The target is L-rhamnose mutarotase from Pseudomonadota.

Target sequence: MSTKRYAMAVKLKDEKRDFYLKNHQNVWPEVLSELKKIKIKNYSIYLKEDFMFGYLEYDGDNFDHDMGEMQKIPIVDKWTKLMVDCFNPFPKNEDNNSWVMMDEIFYME

Starting minibinder sequence: SDAGLTPDERRRKRAADELFSLTAKAAKAGSEEERRRYVEQGIEILERNPDLNDGDYVVNFVEYVEYLGDPEHVRRAVAAKLAMQ

Co-folded model of the target and the binder:
Amino acid sequence: MSTKRYAMAVKLKDEKRDFYLKNHQNVWPEVLSELKKIKIKNYSIYLKEDFMFGYLEYDGDNFDHDMGEMQKIPIVDKWTKLMVDCFNPFPKNEDNNSWVMMDEIFYME
Amino acid sequence: SDAGLTPDERRRKRAADELFSLTAKAAKAGSEEERRRYVEQGIEILERNPDLNDGDYVVNFVEYVEYLGDPEHVRRAVAAKLAMQ
């Protein structure tokens, strides 16, 4: 079974930059544990200016379902809300301040 | 850097930084007793610094305390947060 790849993008509020970065150097262990339970691996987040890009790999069977169930867990819900509060929407997505999923346009193994 | 900060601003910045550190330590604690000590230290910071605004670090700590669910810790942390100016 092949690993599925997901990439996502979002912008970061300038005034939340330090808070966001400090939290990602100290991610709550319960959040990391839940990500591992649903078979997420090689999850990385990159920042340039106010642009953030996330990349993760997924070894499970139904990503949307697994993510949806994980987000219902109270500690994950609290963490997600704190992190999402740091995001700016893209100009064309002013009502959506969450990660925007990206299309994979090139892959080489 | 602390350059250009008043003594009160420096105190508040140090308190906020310590509160974040205690939240991280509580989250990574190896025992319930250790976790409780970090949480109690964080609550004391809130109680002794009522001029910390209701900012990101305060919300971060209080959300984690609420998740842990100890009724006395929640009562103290929420009361201290509500008392902030």
């Amino acid at each position: 079974m092949s690993t599925k790849r997901y990439a996502m993008a979002v912008k970061l509020k300038d005034e939340k930059r330090d808070f966001y970065l400090k939290n990602h150097q100290n991610v709550w262990p319960e959040v990391l544990s839940e990500l591992k339970k649903i078979k997420i691996k090689n999850y990385s987040i990159y920042l340039k200016e106010d642009f953030m890009f996330g990349y993760l790999e997924y070894d499970g069977d139904n990503f949307d379902h697994d993510m949806g169930e994980m987000q219902k867990i109270p500690i994950v819900d609290k963490w997600t809300k704190l992190m999402v509060d740091c995001f700016n929407p893209f100009p064309k997505n002013e009502d959506n301040n969450s990660w925007v999923m990206m299309d994979e346009i090139f892959y080489m193994e | 850097s602390d350059a250009g900060l008043t003594p009160d601003e420096r105190r508040r910045k140090r308190a906020a930084d310590e509160l974040f550190s205690l939240t991280a330590k509580a989250a990574k604690a190896g025992s319930e007793e250790e976790r409780r000590r970090y949480v109690e230290q964080g609550i004391e910071i809130l109680e002794r610094n009522p001029d910390l605004n209701d900012g990101d670090y305060v919300v971060n700590f209080v959300e984690y305390v609420e998740y842990l669910g100890d009724p006395e810790h929640v009562r103290r942390a929420v009361a201290a947060k509500l008392a902030m100016q």

Every structure and every effect on binding described here was predicted by computation, not measured.

The first mutant carried N49H in a binder loop, and computed binding went up. Neither the old asparagine nor the new histidine kept up any contact with the target, so the interface offered no explanation for the gain. This mutant became the reference, the best design so far and the base for further swaps.

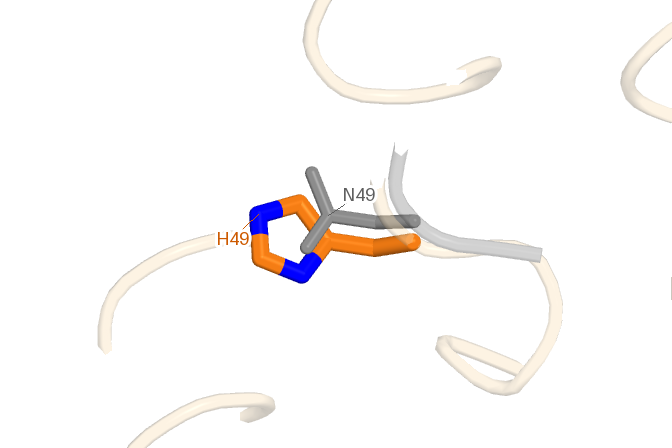
Close-up of N49H, with the old side chain gray and the new one orange; target residues, blue in close-ups, are too distant to appear here. These views use one predicted model apiece and draw its polar contacts as dashes; the text follows the consensus of the predictions, so the two can differ.

With E63M/Y64F/E66D, all in binder helix 3, the modelled interaction got much weaker. In the reference, E63 and E66 formed salt bridges with target K78, and E63 also rested against target L82. Binder Y64 lay against target W28, E30 and I75 and hydrogen-bonded to E30. The mutant could not be placed reliably on the target and was dropped. Methionine removed a charge, phenylalanine removed a hydroxyl and aspartate shortened an acid's reach, any of which could have contributed.

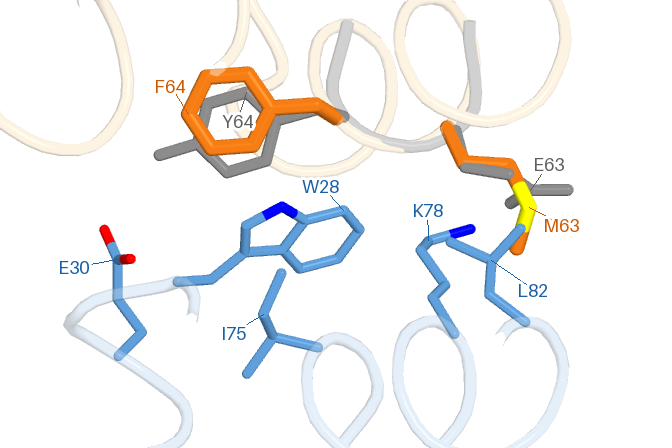
Y64F and E63M beside target W28, E30, I75, K78 and L82.

D56I/V59L/Y64M, also in helix 3, sent computed binding sharply down. Binder D56 had touched target K16 and F19 and formed a salt bridge with K16, though it also sat near the like charge of target D85. V59 had leaned on target L82. No dependable binding position emerged for the mutant, and the reference stayed. Losing the K16 pairing along with the ring and hydroxyl of Y64 probably outweighed any relief from repulsion, but the swaps could not be judged separately.

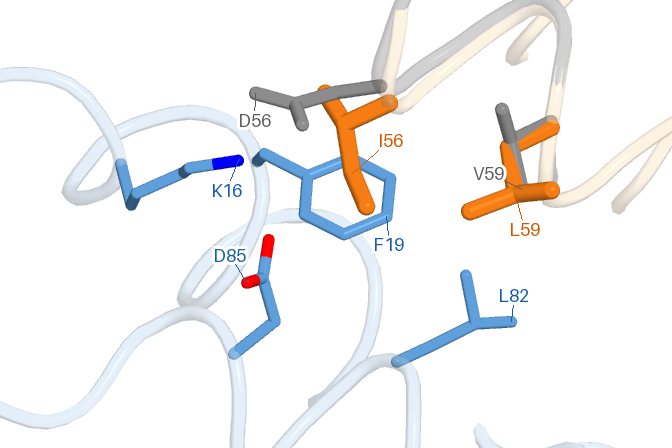
D56I and V59L overlaid on the reference pose, with target K16, F19, L82 and D85.

The single swap Y67H made the modelled interaction far weaker. This helix 3 tyrosine had spread across target E30, I75 and K78, whereas the histidine mutant had no well-defined place on the target. A smaller, more polar ring may have covered that patch too poorly to hold the binder, at least with the rest of the sequence as it then stood. The reference kept its tyrosine.

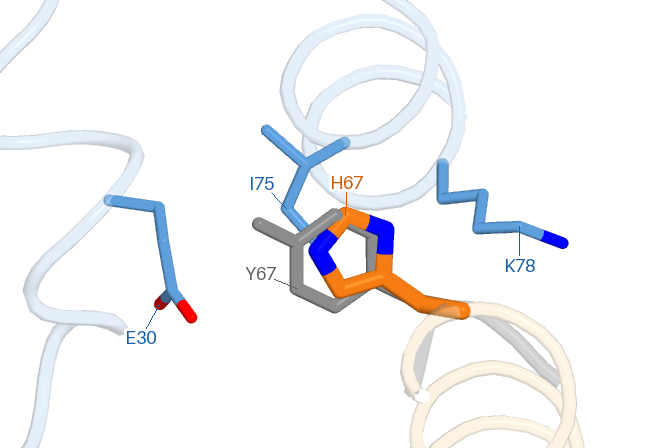
Y67H superimposed on the reference pose, near target E30, I75 and K78.

Next came F20P/K28L/V59M, and computed binding fell steeply. In binder helix 1, F20 had lain across target K22, N23 and N26, while K28 had touched and hydrogen-bonded to N26. V59 had met target L82 from helix 3. Proline tends to disrupt a helix and offers no aromatic face, and a leucine side chain cannot donate a hydrogen bond. Both were plausible causes, but the mutant's placement was too uncertain to show new contacts, and it was set aside.

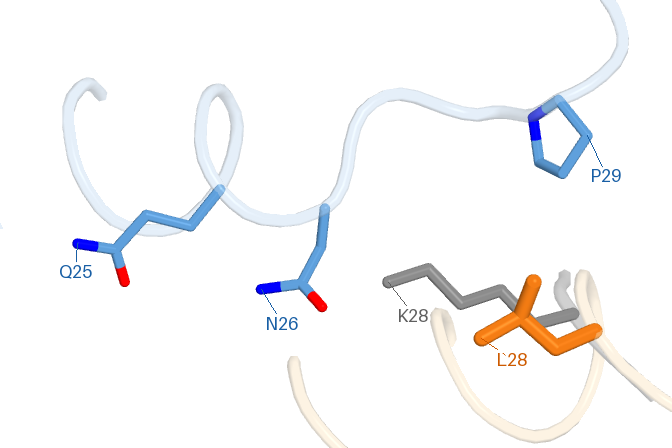
K28L drawn on the reference pose, with target Q25, N26 and P29.

A24V left computed binding about where it was. Alanine at this helix 1 position sat against target N26, and valine did the same. The larger side chain apparently fitted without finding a new partner, and the reference stayed as it was.

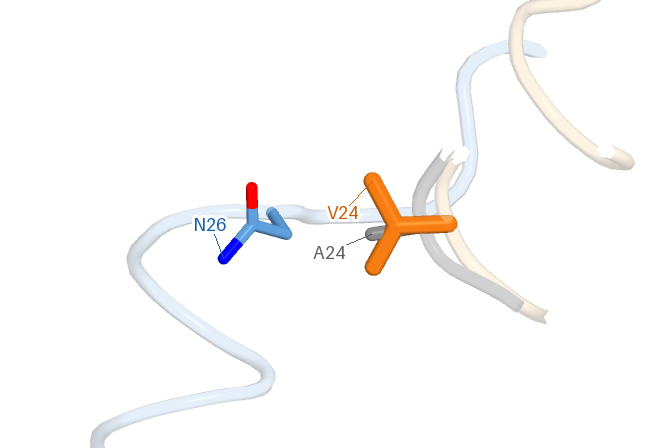
A24V next to target N26.

After Y57F, in helix 3, the modelled interaction was much weaker. The tyrosine had nestled against target F19 and K22, but with phenylalanine the binder found no reliable position. Only a hydroxyl had been removed, and no hydrogen bond had been seen for it, so the contacts did not account for so large a loss. The swap was not kept.

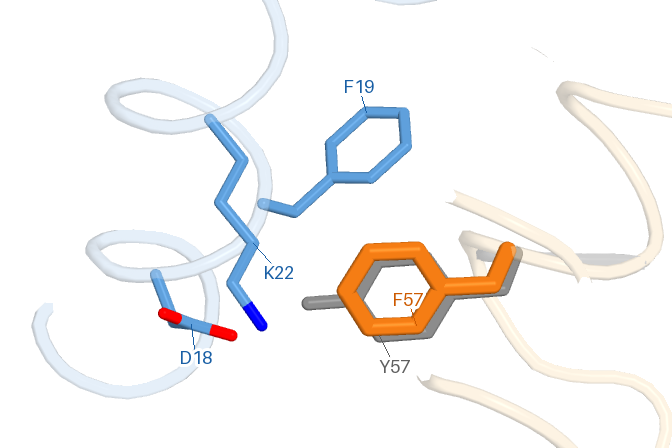
Y57F with target D18, F19 and K22.

The mutant F20H/A24P/E66L showed a large drop in computed binding and was discarded. Binder F20 and A24 had both met target N26, with F20 extending to K22 and N23, and binder E66 had paired with target K78. The new complex was too uncertain to interpret. A proline within helix 1, a smaller ring at position 20 and the loss of an acid were all possible costs.

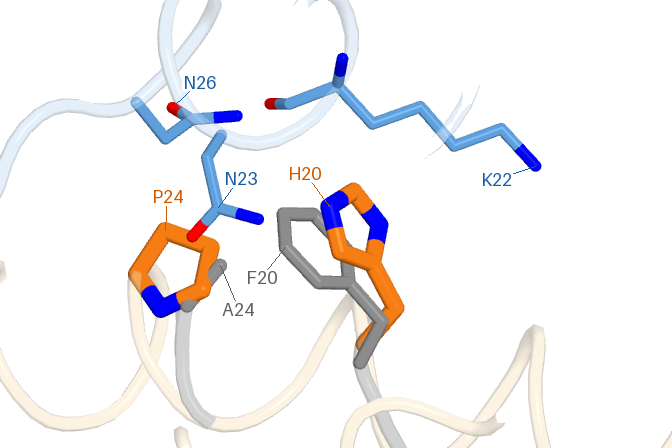
F20H and A24P alongside target K22, N23 and N26.

With I45V/G55R/Y67H, the modelled interaction got stronger, and all three swaps entered the reference. H67 kept the tyrosine's contacts with target E30, I75 and K78 and added a hydrogen bond to E30, whose carboxylate suits a ring NH donor. Position 45 in helix 2 and position 55 in helix 3 had no lasting target contact before or after. Because Y67H alone had done so badly, one or both companions evidently mattered. Replacing a flexible glycine with helix-friendly arginine may have steadied helix 3, illustrating how a swap's value can depend on the sequence around it.

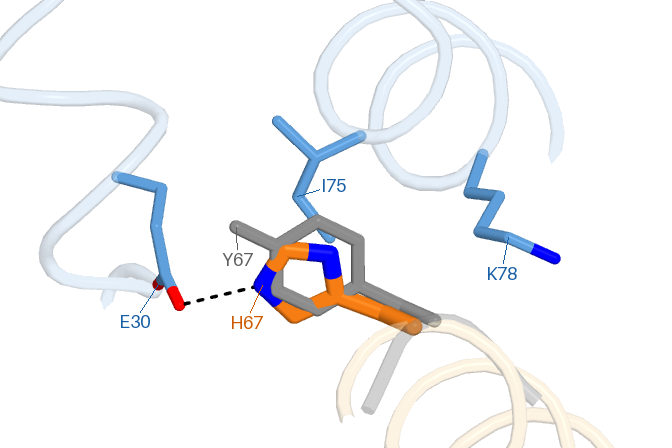
Y67H among target E30, I75 and K78.

D54P, in the binder loop just before helix 3, lowered computed binding greatly. The aspartate had no persistent partner on the target, yet the proline mutant lacked a trustworthy bound position and was rejected. Contacts did not explain this. Aspartate often caps the start of a helix, so an effect on the binder's own shape was one possibility.

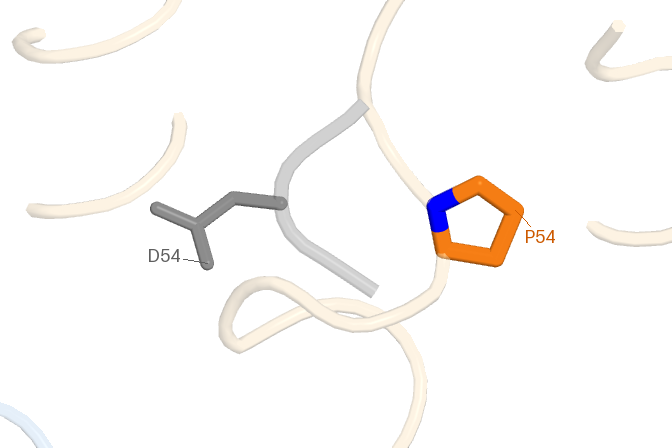
D54P overlaid on the reference pose, with no target residue near enough to draw.

R55G restored the original glycine, and the modelled interaction became far weaker. Although the arginine had made no sustained target contact, the binder could not be positioned with confidence without it. This reversal isolated one member of I45V/G55R/Y67H and showed that V45 and H67 were not enough by themselves. R55 stayed in the reference, its benefit presumably indirect, through helix stability or overall charge.

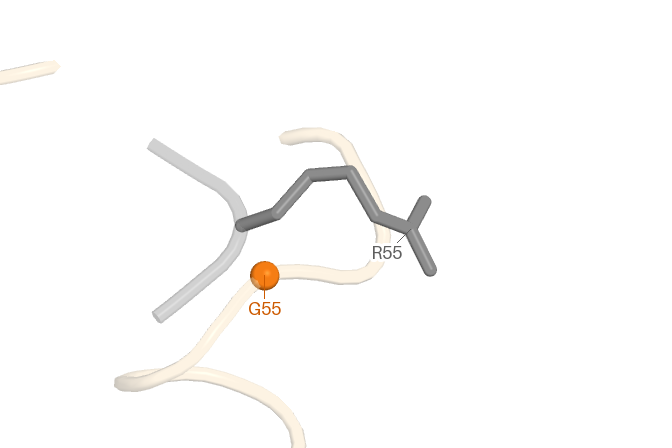
R55G, with no target residue within drawing range.

Computed binding went far down for S21A/A24V/D54P, which was not carried forward. Of the old residues, only A24 had regularly touched the target, at N26, and the mutant gave no settled complex. Since A24V alone had been neutral earlier and D54P alone very damaging, the proline was the likeliest cause. The effect of S21A in helix 1 remained unknown.

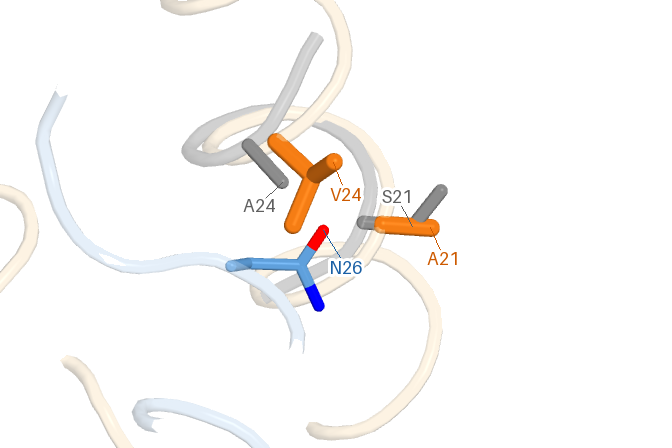
A24V and S21A superimposed on the reference pose, near target N26.

A24V/L46M/A79E produced no appreciable change in the modelled interaction. V24 met target N26 as alanine had, while positions 46 in helix 2 and 79 in helix 4 had no regular target contact in either form. Elsewhere, binder E63 picked up a contact with target L82, and binder K28 lost its hydrogen bond to target N26. These shifts may have cancelled or simply mattered little, and the reference was retained.

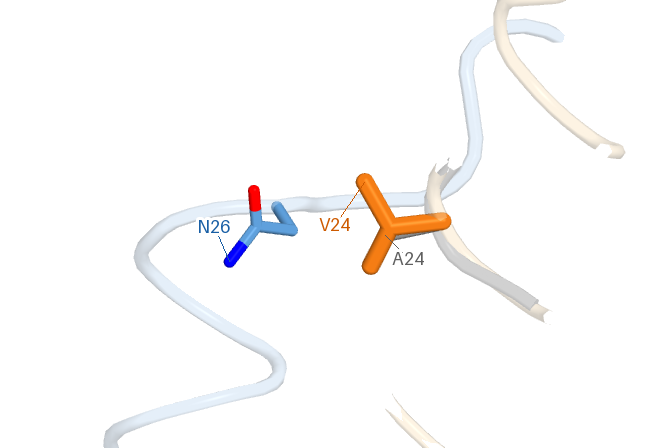
A24V facing target N26.

For A15L/A24V/K28T, all in helix 1, computed binding rose, and this mutant became the reference. Position 15 had no stable target contact as either residue, and V24 stayed against target N26. T28 gave up the lysine's hydrogen bond to N26 and only grazed target P29, while binder E63 gained contact with target L82. Much the same exchange had occurred in the preceding, neutral mutant, so the contacts did not readily explain the gain, and no single swap could take the credit.

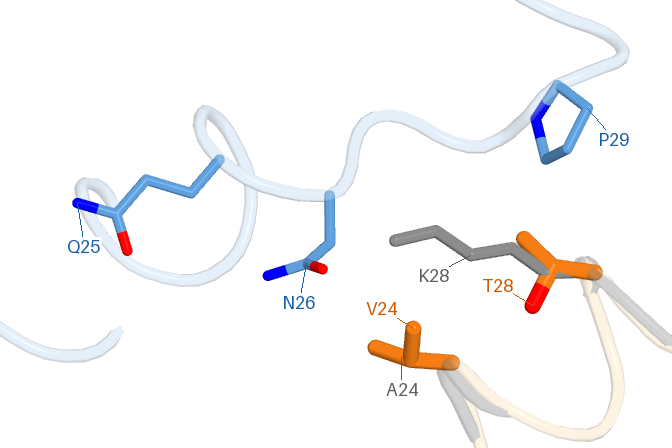
K28T and A24V with target Q25, N26 and P29.

Y57H weakened the modelled interaction. Histidine preserved the tyrosine's contacts with target F19 and K22 and even added a hydrogen bond to K22. Farther along helix 3, however, E63 lost touch with target L82, and H67 with target K78. The smaller ring may have shifted how the helix sat, so that a local gain came at a greater cost elsewhere. The reference kept Y57.

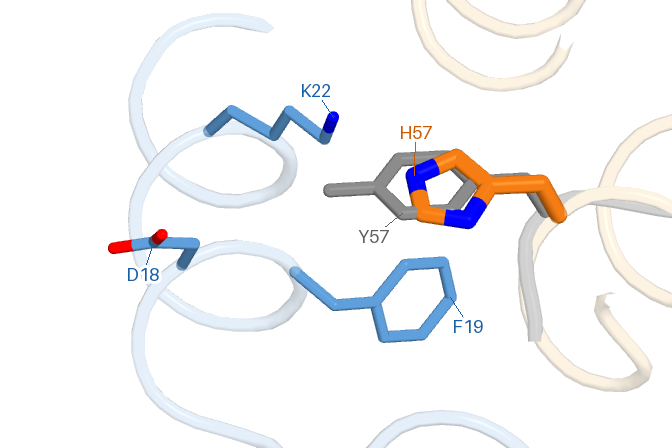
Y57H beside target D18, F19 and K22.

V59Y/E63Q/Y64R brought computed binding down by a wide margin and was not adopted. Y59 merely brushed target L82, as valine had. Q63 still lay against target K78 and L82 but lacked the glutamate's salt bridge. R64 formed a salt bridge with target E30, in place of the tyrosine's hydrogen bond and its fit against target W28, E30 and I75. Target K78 also lost its salt bridge with binder E66 and its contact with H67. The new charge pair apparently could not make up for the lost aromatic packing and the looser hold on K78.

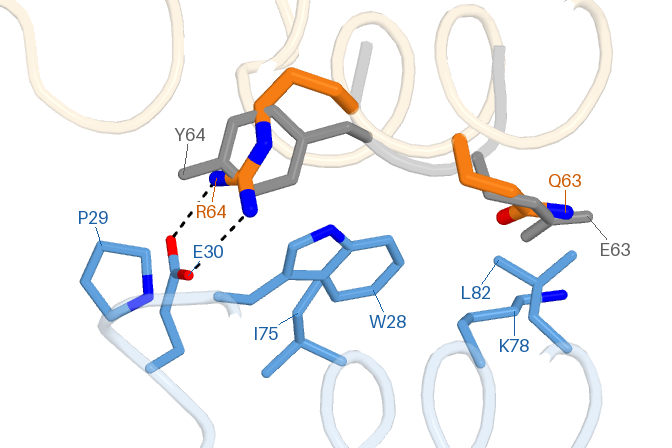
Y64R and E63Q with target W28, P29, E30, I75, K78 and L82.

In the A27V/Y57F/N60D mutant, the modelled interaction was again much weaker, leaving the reference unchanged. A27 in helix 1 had only skimmed target P29. In helix 3, Y57 had met target F19 and K22, while N60 had touched F19 and hydrogen-bonded to target N23. No credible bound arrangement remained. Y57F had already been costly alone and might have sufficed, although a new negative charge beside the F19 ring could have added to the loss.

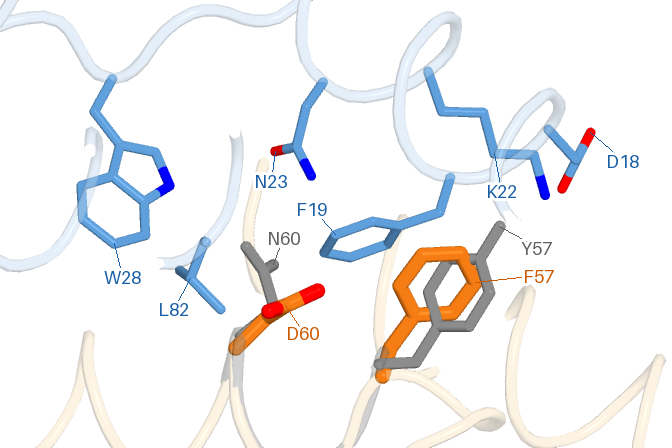
Y57F and N60D drawn on the reference pose, with target residues including F19, K22 and N23.

Y57K/N60W/H67M cut computed binding heavily and was also dropped. It removed the ring that lay against target F19 and K22, put a bulky tryptophan where asparagine had bonded to target N23, and took away the histidine that bonded to target E30. Crowding and lost hydrogen bonds were reasonable suspects, but the mutant's position was unresolved and the effects could not be separated.

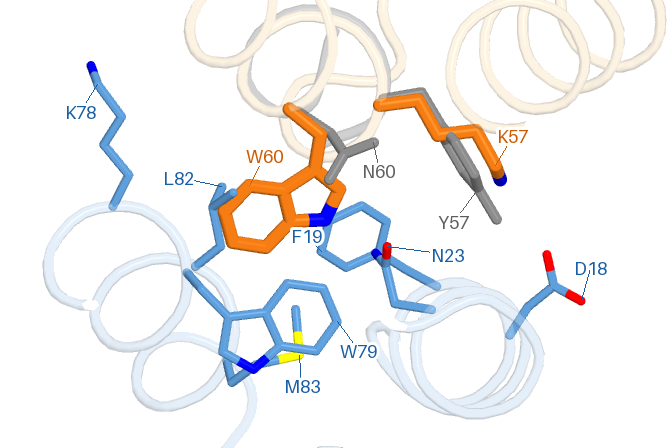
N60W and Y57K overlaid on the reference pose, with target residues including F19, N23, W79 and L82.

The best design overall was the reference reached with A15L/A24V/K28T. It carried A15L/A24V/K28T/I45V/N49H/G55R/Y67H relative to the start, its computed binding was far higher, and its interface was predicted with confidence.

Final sequence: SDAGLTPDERRRKRLADELFSLTVKAATAGSEEERRRYVEQGIEVLERHPDLNDRDYVVNFVEYVEHLGDPEHVRRAVAAKLAMQ

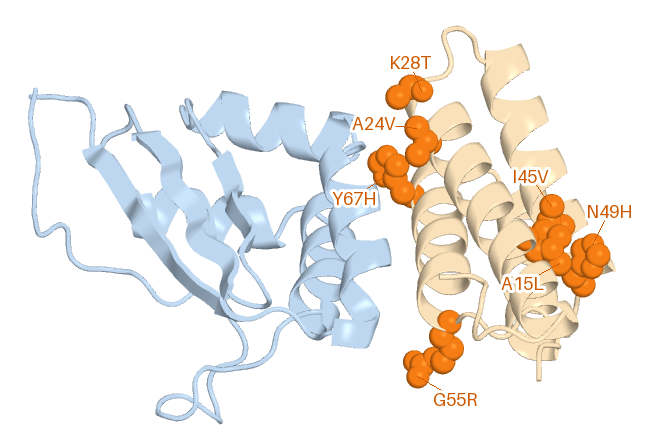
The whole final complex, with the target pale blue, the binder pale orange and side chains that differ from the start shown as orange spheres.

The predictions favored a binder whose helix 3 combined rings bearing polar groups with acids facing the target's lysines. That meant tyrosine at 57 against target F19 and K22, and tyrosine at 64 against target W28 and I75 with a hydrogen bond to E30. Histidine at 67 also bonded to E30, but did well only in designs that had R55. Binder D56 paired with target K16, binder E63 and E66 paired with target K78, and the small amide of N60 met target F19 and N23. Most of these residues were changed only in groups, so their individual worth remained uncertain.

On helix 1, the favored design set D17 opposite target K22, the F20 ring across target K22, N23 and N26, and a small nonpolar residue at 24, while the hydrogen bond from binder K28 proved dispensable. The predictions argued against prolines in helix 1 or just before helix 3, glycine at 55 alongside H67, replacing either interface tyrosine of the final design, and stripping away the acids that faced target K16 and K78.